Mutating a nanobody against a pyridoxamine 5'-phosphate oxidase domain protein

The starting design is a nanobody (VHH) directed at a pyridoxamine 5'-phosphate oxidase N-terminal domain-containing protein from Actinomycetes. All structures and binding effects here are computed, not measured.

Target: MLAEDVRVLAAGRTLGIFTTLMPGGQPQTSAVWPHADERHILVGTNDSRQKYRNVARDPRVNILLLDPDNSRRYIEVRGRVVQVVRGEEALALARTTFTKWTGSPQVRQAEGERVLLRVRAEHIHRKE

Starting design: QVQLVESGGALVQPGGSLRLSCAASGFTVRTYVMSWYRQAPGKEREWVAAIFPGNRYTSYEDSVKGRFTISRDDARNTVYLQMNSLKPEDTAVYYCARETFGDSGVTVYWGQGTQVTVSS

Folding the sequences together gives this model.
């Protein structure tokens, strides 16, 4: 379902540049620690963050996946959030991405609740 | 069917080395996050190391950093854990794992485990 090269890049130690839409349509961009399953790109966040509020209103998103080993290679995904997940799956994603980036599955609690955003890729553009 | 089979566990003296193997079938290890966990008697299973898809990026729990190395042989569809400078506190059953996200939640596939004992 999701192209293997997109899935492998998203699930590797890859920085994602995630763009959501503010009220009125202005883009808002932030760095994320992405992941993937067989069909979707996964983005973890907290429901207190602006990116969450944006996608709750307007599900359209972009994700630029930067190849960690080749700064000229990236994959741009234009898509939409098709599901917001809470609970154990959201916590498991947080543990996986924290392990990937910090070396520890421990996730510090903050205000709000962890959520998992499931992103359907609608257009994929590959550079290099 | 997803299967993970660990091997290589043994009794060794402190300071010794072992290499554990995890032979996988039913999927390609290169495209998934693969991990080693361990469980000492009377303790909860704890994460030890992970290797990530594609470029083989690796991550380690603090107490094994510098002593253990996770690696992957894509041609043999096998994950390894090279354990050096072994200590008595490394004694545990070691498990290979694949964590998978999906529509109905998270599924972790475990092997049956292999016993490592570090003793004088």
């Amino acid at each position: 379902m999701l192209a293997e090269d997109v899935r492998v890049l998203a699930a590797g130690r890859t920085l994602g540049i995630f763009t959501t839409l503010m009220p009125g349509g202005q883009p808002q961009t932030s760095a994320v620690w992405p992941h993937a399953d067989e069909r979707h790109i996964l983005v973890g966040t907290n429901d207190s963050r602006q990116k969450y509020r944006n996608v709750a209103r307007d599900p359209r998103v972009n994700i630029l996946l930067l190849d960690p080993d080749n700064s000229r290679r990236y994959i741009e995904v234009r898509g939409r959030v098709v599901q917001v997940v809470r609970g154990e799956e959201a916590l498991a994603l947080a543990r996986t991405t924290f392990t990937k980036w910090t070396g520890s599955p421990q996730v510090r609690q903050a205000e709000g609740e962890r959520v998992l955003l499931r992103v359907r890729a609608e257009h994929i553009h590959r550079k290099e | 069917q997803v299967q993970l089979v660990e091997s290589g566990g043994a009794l060794v003296q402190p300071g010794g080395s072992l290499r554990l193997s995890c032979a996988a079938s039913g999927f390609t290890v290169r495209t998934y996050v693969m991990s080693w966990y361990r469980q000492a008697p009377g303790k909860e299973r704890e994460w030890v190391a992970a290797i990530f898809p594609g470029n083989r990026y690796t991550s380690y729990e603090d107490s094994v950093k510098g002593r253990f190395t996770i690696s992957r042989d894509d041609a043999r569809n096998t994950v390894y854990l090279q354990m050096n400078s072994l200590k008595p506190e490394d004694t545990a059953v070691y498990y290979c794992a694949r964590e998978t996200f999906g529509d109905s939640g998270v599924t972790v596939y475990w092997g049956q485990g292999t016993q490592v004992t570090v003793s004088s």

Residues are numbered sequentially along each chain, not by an antibody scheme. In the binder's CDR1, R30, T31 and Y32 meet target E4, R7, V8 and E38. In CDR2, F52 lies against target T99 and K100, and P53 against V8 and A11. In CDR3, F101 sits among target H35, L42, E89, A92 and L93, while D103 pairs with target R39. Each design is made from, and compared with, the best so far, called the reference.

Q: What do Y57F in CDR2 and V106A in CDR3 do?

A: The modelled interaction gets weaker, so the starting design remains the reference. Y57 rests against target R13 and K100, and V106 against target E89. The mutations remove a hydroxyl and trim a hydrophobic side chain, but the variant has no reliable pose to show which matters.

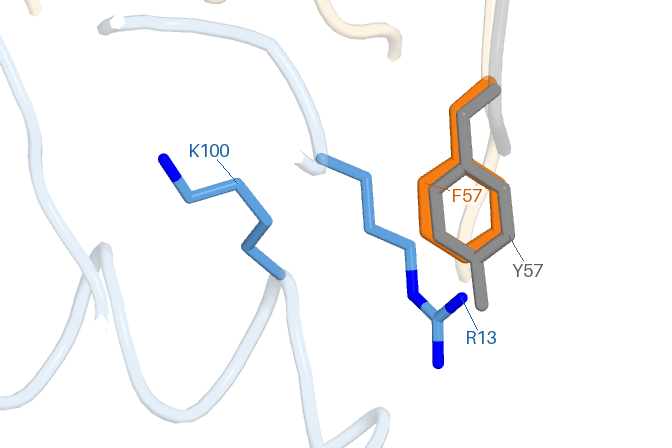
Y57F near target R13 and K100, with the old side chain gray, the new one orange and target residues blue. Dashes in these pictures mark polar contacts in a single prediction; the description keeps to bonds found in a majority of the models.

Q: How do G102S and D103E in CDR3 fare?

A: They come out ahead in the prediction and are carried forward. Residue 102 keeps its backbone hydrogen bond to target R118. E103 preserves the salt bridge with target R39 and also reaches H40, plausibly because glutamate is one carbon longer than aspartate.

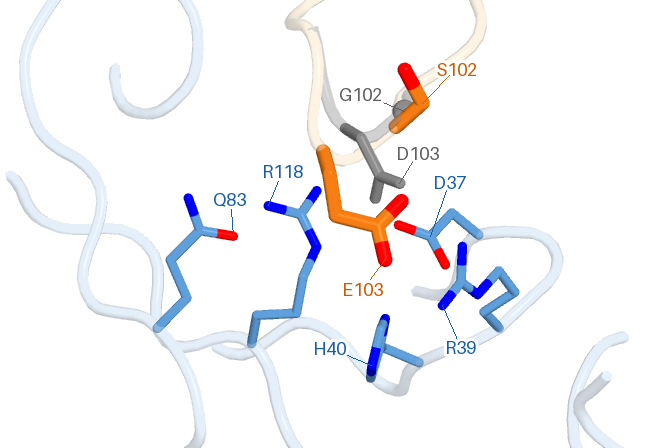
G102S and D103E with target D37, R39, H40, Q83 and R118.

Q: What about V33E in CDR1 with V108M in CDR3?

A: This design falls behind in the prediction. Residue 33 only grazes target H35 and T96 before and after, and residue 108 makes no lasting contact. Elsewhere, binder R30 loses its salt bridge with target E4 and binder F52 leaves target T99, so the cost may be indirect.

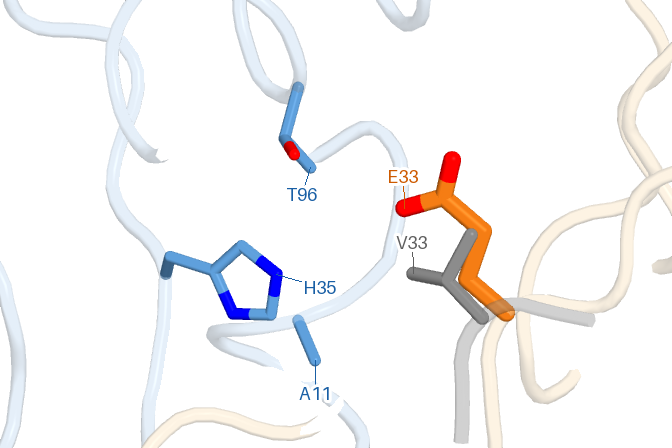
V33E near target A11, H35 and T96.

Q: What follows from S59L in CDR2 and E103L in CDR3?

A: The modelled interaction gets much weaker, and the binder's placement becomes uncertain. In the reference, S59 hydrogen-bonds to the backbone of target T99 and E103 pairs with target R39. A leucine side chain can do neither, which may explain the drop.

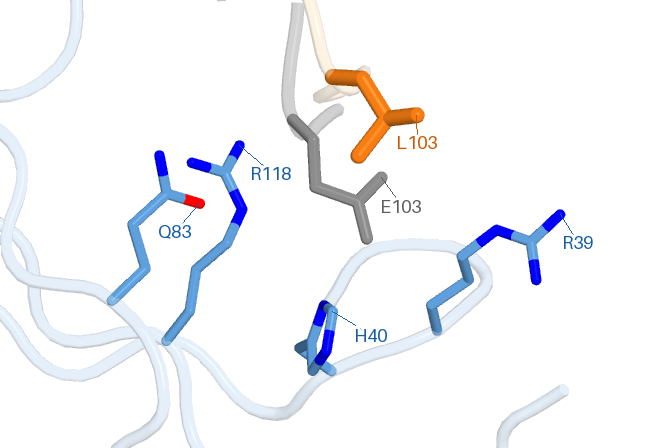
E103L beside target R39, H40, Q83 and R118.

Q: How do T31L and V33E in CDR1 combine with E99K in CDR3?

A: The modelled interaction gets stronger, and all three enter the reference. L31 keeps contact with target E4 and the backbone hydrogen bond to R7, giving up threonine's other bond to R7 and its contact with V8. E33 now lies against target T96 and hydrogen-bonds to it. K99 retains a hydrogen bond to T96 and adds one to the backbone of target A92, despite the like charge of target R95 nearby. Perhaps E33 fits better once residue 99 is no longer acidic, though no mutation is isolated here.

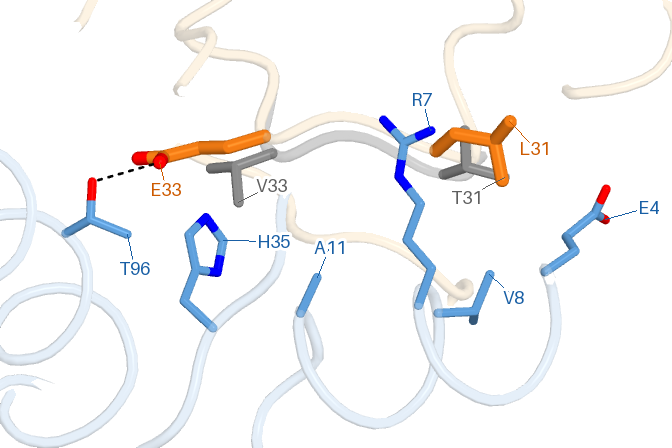
T31L and V33E with target E4, R7, V8, A11, H35 and T96.

Q: What does Y57A do alone in CDR2?

A: It comes out ahead in the prediction and is kept. Alanine gives up tyrosine's contact with target K100 but still touches R13, and neighbouring binder T58 gains a backbone hydrogen bond to R13. Removing the ring probably lets the backbone approach that arginine.

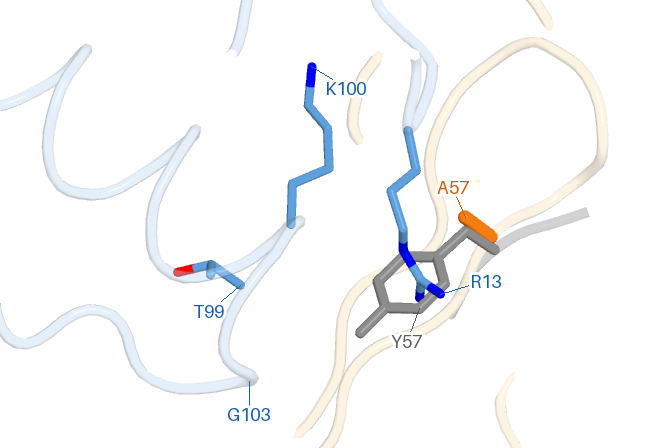
Y57A with target R13, T99, K100 and G103.

Q: What happens with N55G in CDR2 and S102G in CDR3?

A: The prediction puts this design far behind. Residue 55 only brushes target D69 either way, while residue 102 loses its backbone bond to target R118. Binder R30, Y32 and E33 also lose their polar links to target E4, E38 and T96, although CDR2 gains contacts with G12 and R13. The added glycines may loosen the loops and shift the fit.

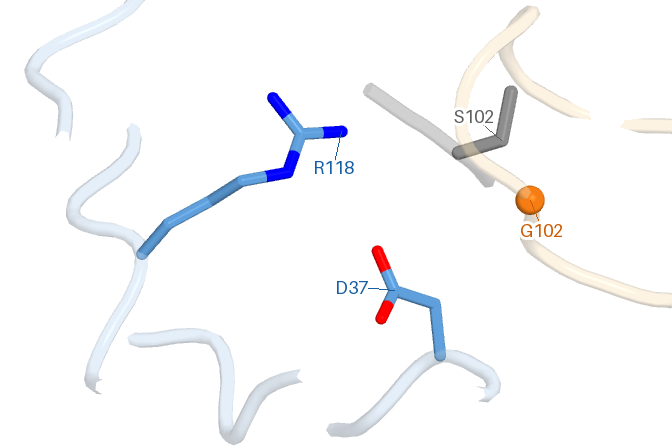
S102G near target D37 and R118.

Q: How does F52Q in CDR2 fare?

A: It makes the modelled interaction much weaker. Glutamine still touches target K100 but no longer T99. Binder E33 also loses its hold on target T96, and framework W47 leaves target P105. A new salbridge from binder R56 to target D69 does not compensate. The phenyl ring seems to support packing across this whole patch.

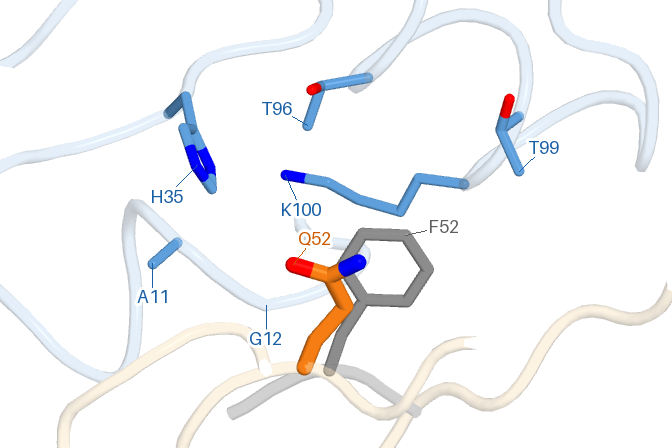
F52Q among target A11, G12, H35, T96, T99 and K100.

Q: What about F52M in CDR2 with F101R and E103D in CDR3?

A: This design lands far behind in the prediction, without a dependable pose. It removes the ring lying on target T99 and K100, shortens the acid facing R39, and puts a charge where F101 meets the target's hydrophobic L42 and L93. Any of these could contribute.

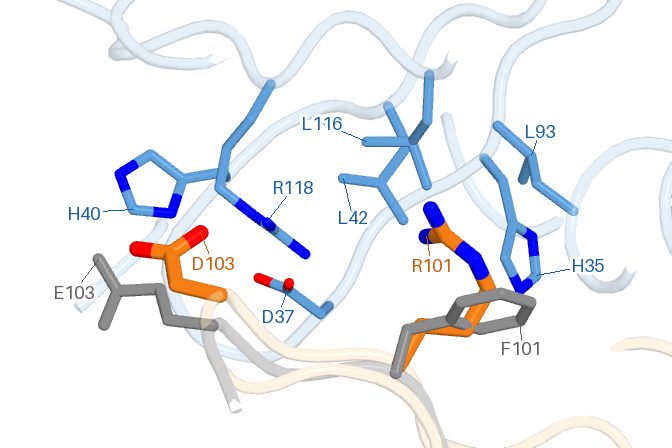
F101R and E103D laid onto the earlier design's pose, with target H35, H40, L42, L93 and R118.

Q: What comes of Y32L in CDR1 and F52L in CDR2?

A: The modelled interaction weakens sharply, and no trustworthy pose emerges. Leucine cannot reproduce Y32's hydrogen bond to target E38. At 52 it stays hydrophobic but lacks the flat face that probably suits target T99 and K100.

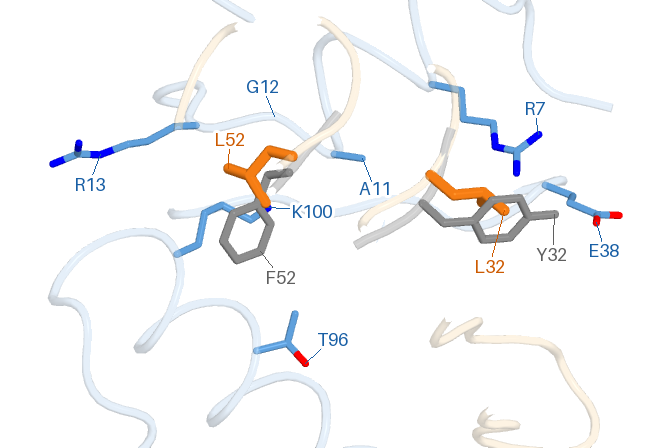
Y32L and F52L with target R7, A11, E38, T96 and K100.

Q: What does E103W do alone in CDR3?

A: It comes out far behind in the prediction. Tryptophan still lies against target H40 and R118 and adds Q83, but the salt bridge with R39 disappears, as does binder K99's bond to the backbone of target A92. Extra bulk apparently cannot replace a negative charge beside these arginines.

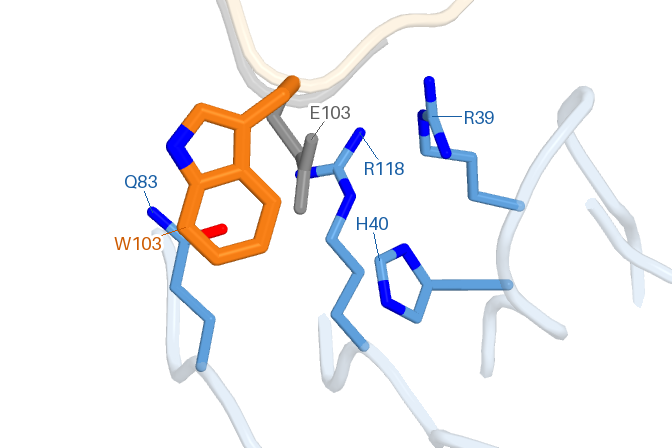
E103W with target R39, H40, Q83 and R118.

Q: How do F52E and P53G in CDR2 fare with F101T in CDR3?

A: The modelled interaction is much weaker, and the binder cannot be placed reliably. All three original residues supply nonpolar packing, including P53 against target V8 and A11. An acid, a glycine and a small polar residue probably leave too little of that surface.

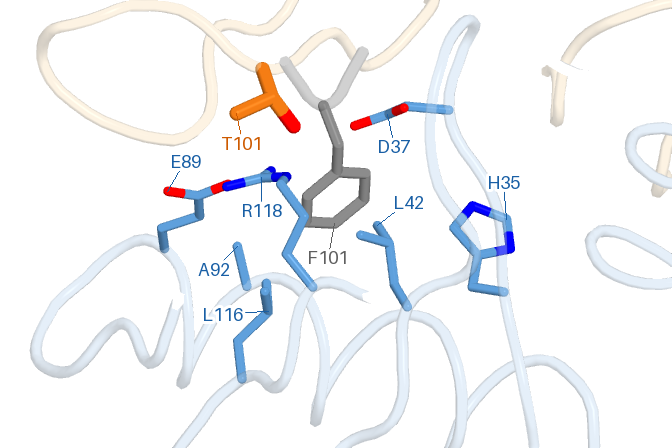
F101T laid onto the earlier design's pose, with target H35, L42, E89, A92 and L116.

Q: What about L31V in CDR1 with S102G and E103D in CDR3?

A: Together they fall far behind in the prediction. V31 touches target R7 and V8 as well as E4, and G102 keeps the backbone bond to target R118. D103 still pairs with target R39 but no longer lies against H40 and R118. Binder E33 also stops packing against target T96, and K99 loses its bond to target A92. The shorter acid is a plausible contributor.

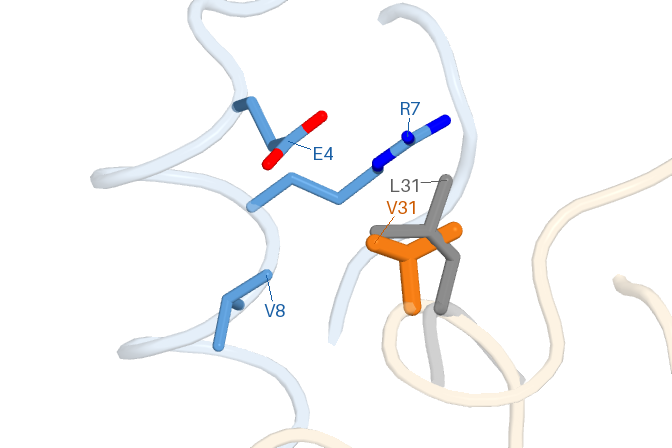
L31V beside target E4, R7 and V8.

Q: What does S102G in CDR3 do by itself?

A: The prediction is about level, and the reference keeps S102. The hydrogen bond to target R118 survives, since it uses the backbone. This suggests that the earlier losses involving S102G depend on the accompanying mutations, and that D103E supplies the gain seen alongside G102S.

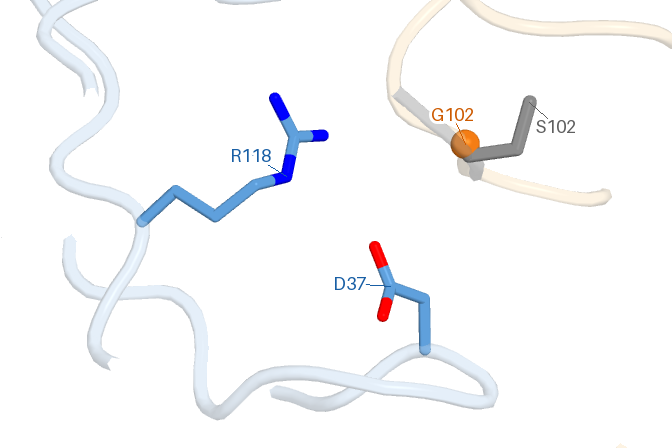
S102G with target D37 and R118.

Q: What follows from A57Y in CDR2 and S102T in CDR3?

A: The modelled interaction gets far weaker. Tyrosine regains target K100, but binder T58 loses its backbone bond to target R13, reversing the change seen with Y57A. T102 keeps its bond to target R118, while binder E33 and K99 lose some of their hold on target T96 and A92. The returning ring is a likely contributor, though threonine may share the cost.

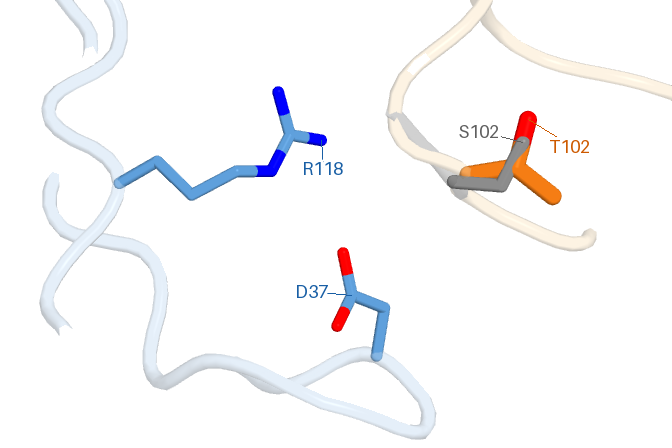
S102T near target D37 and R118.

Q: How does E33L in CDR1 combine with F52Y and G54V in CDR2?

A: The design trails far behind in the prediction, with no settled pose. Leucine cannot make E33's hydrogen bond to target T96. Tyrosine adds a hydroxyl to the ring beside target T99 and K100, and valine adds bulk where glycine skims target V8. Crowding is possible, but the effects cannot be separated.

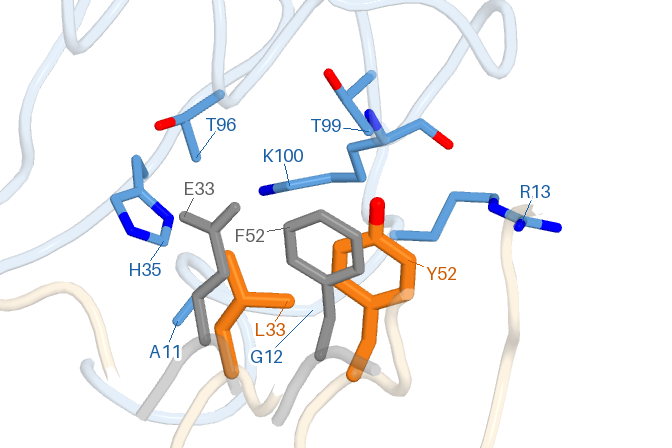
E33L and F52Y with target A11, H35, T96, T99 and K100.

The best design overall carries T31L, V33E, Y57A, E99K, G102S and D103E. It comes out far ahead of the start in the prediction, with a confidently modelled interface.

Final design: QVQLVESGGALVQPGGSLRLSCAASGFTVRLYEMSWYRQAPGKEREWVAAIFPGNRATSYEDSVKGRFTISRDDARNTVYLQMNSLKPEDTAVYYCARKTFSESGVTVYWGQGTQVTVSS

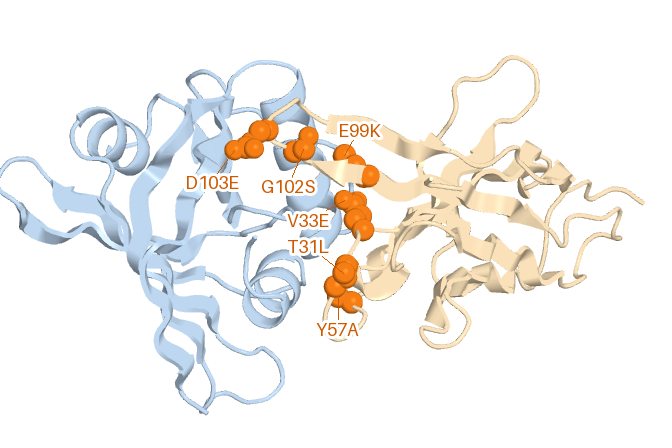
The final complex, with the target pale blue, the binder pale orange and side chains that differ from the start as orange spheres.

Against this target, the predictions favor phenylalanine at binder position 52, lying on target T99 and K100, and glutamate at 103, long enough to meet target R39, H40 and R118. They also favor keeping F101 in its largely hydrophobic site, although it is only changed alongside other residues. Binder E33 and K99 appear to work together at target T96, and a small residue at 57 seems to open the way for a backbone bond to target R13. Position 102 accepts serine or glycine.

Binder R30, Y32 and S59 supply further polar links, and L31, W47 and P53 add packing. The predictions argue against replacing either phenyl ring, removing the charge at 103, restoring tyrosine at 57, or introducing glycines at 55 and 102 together.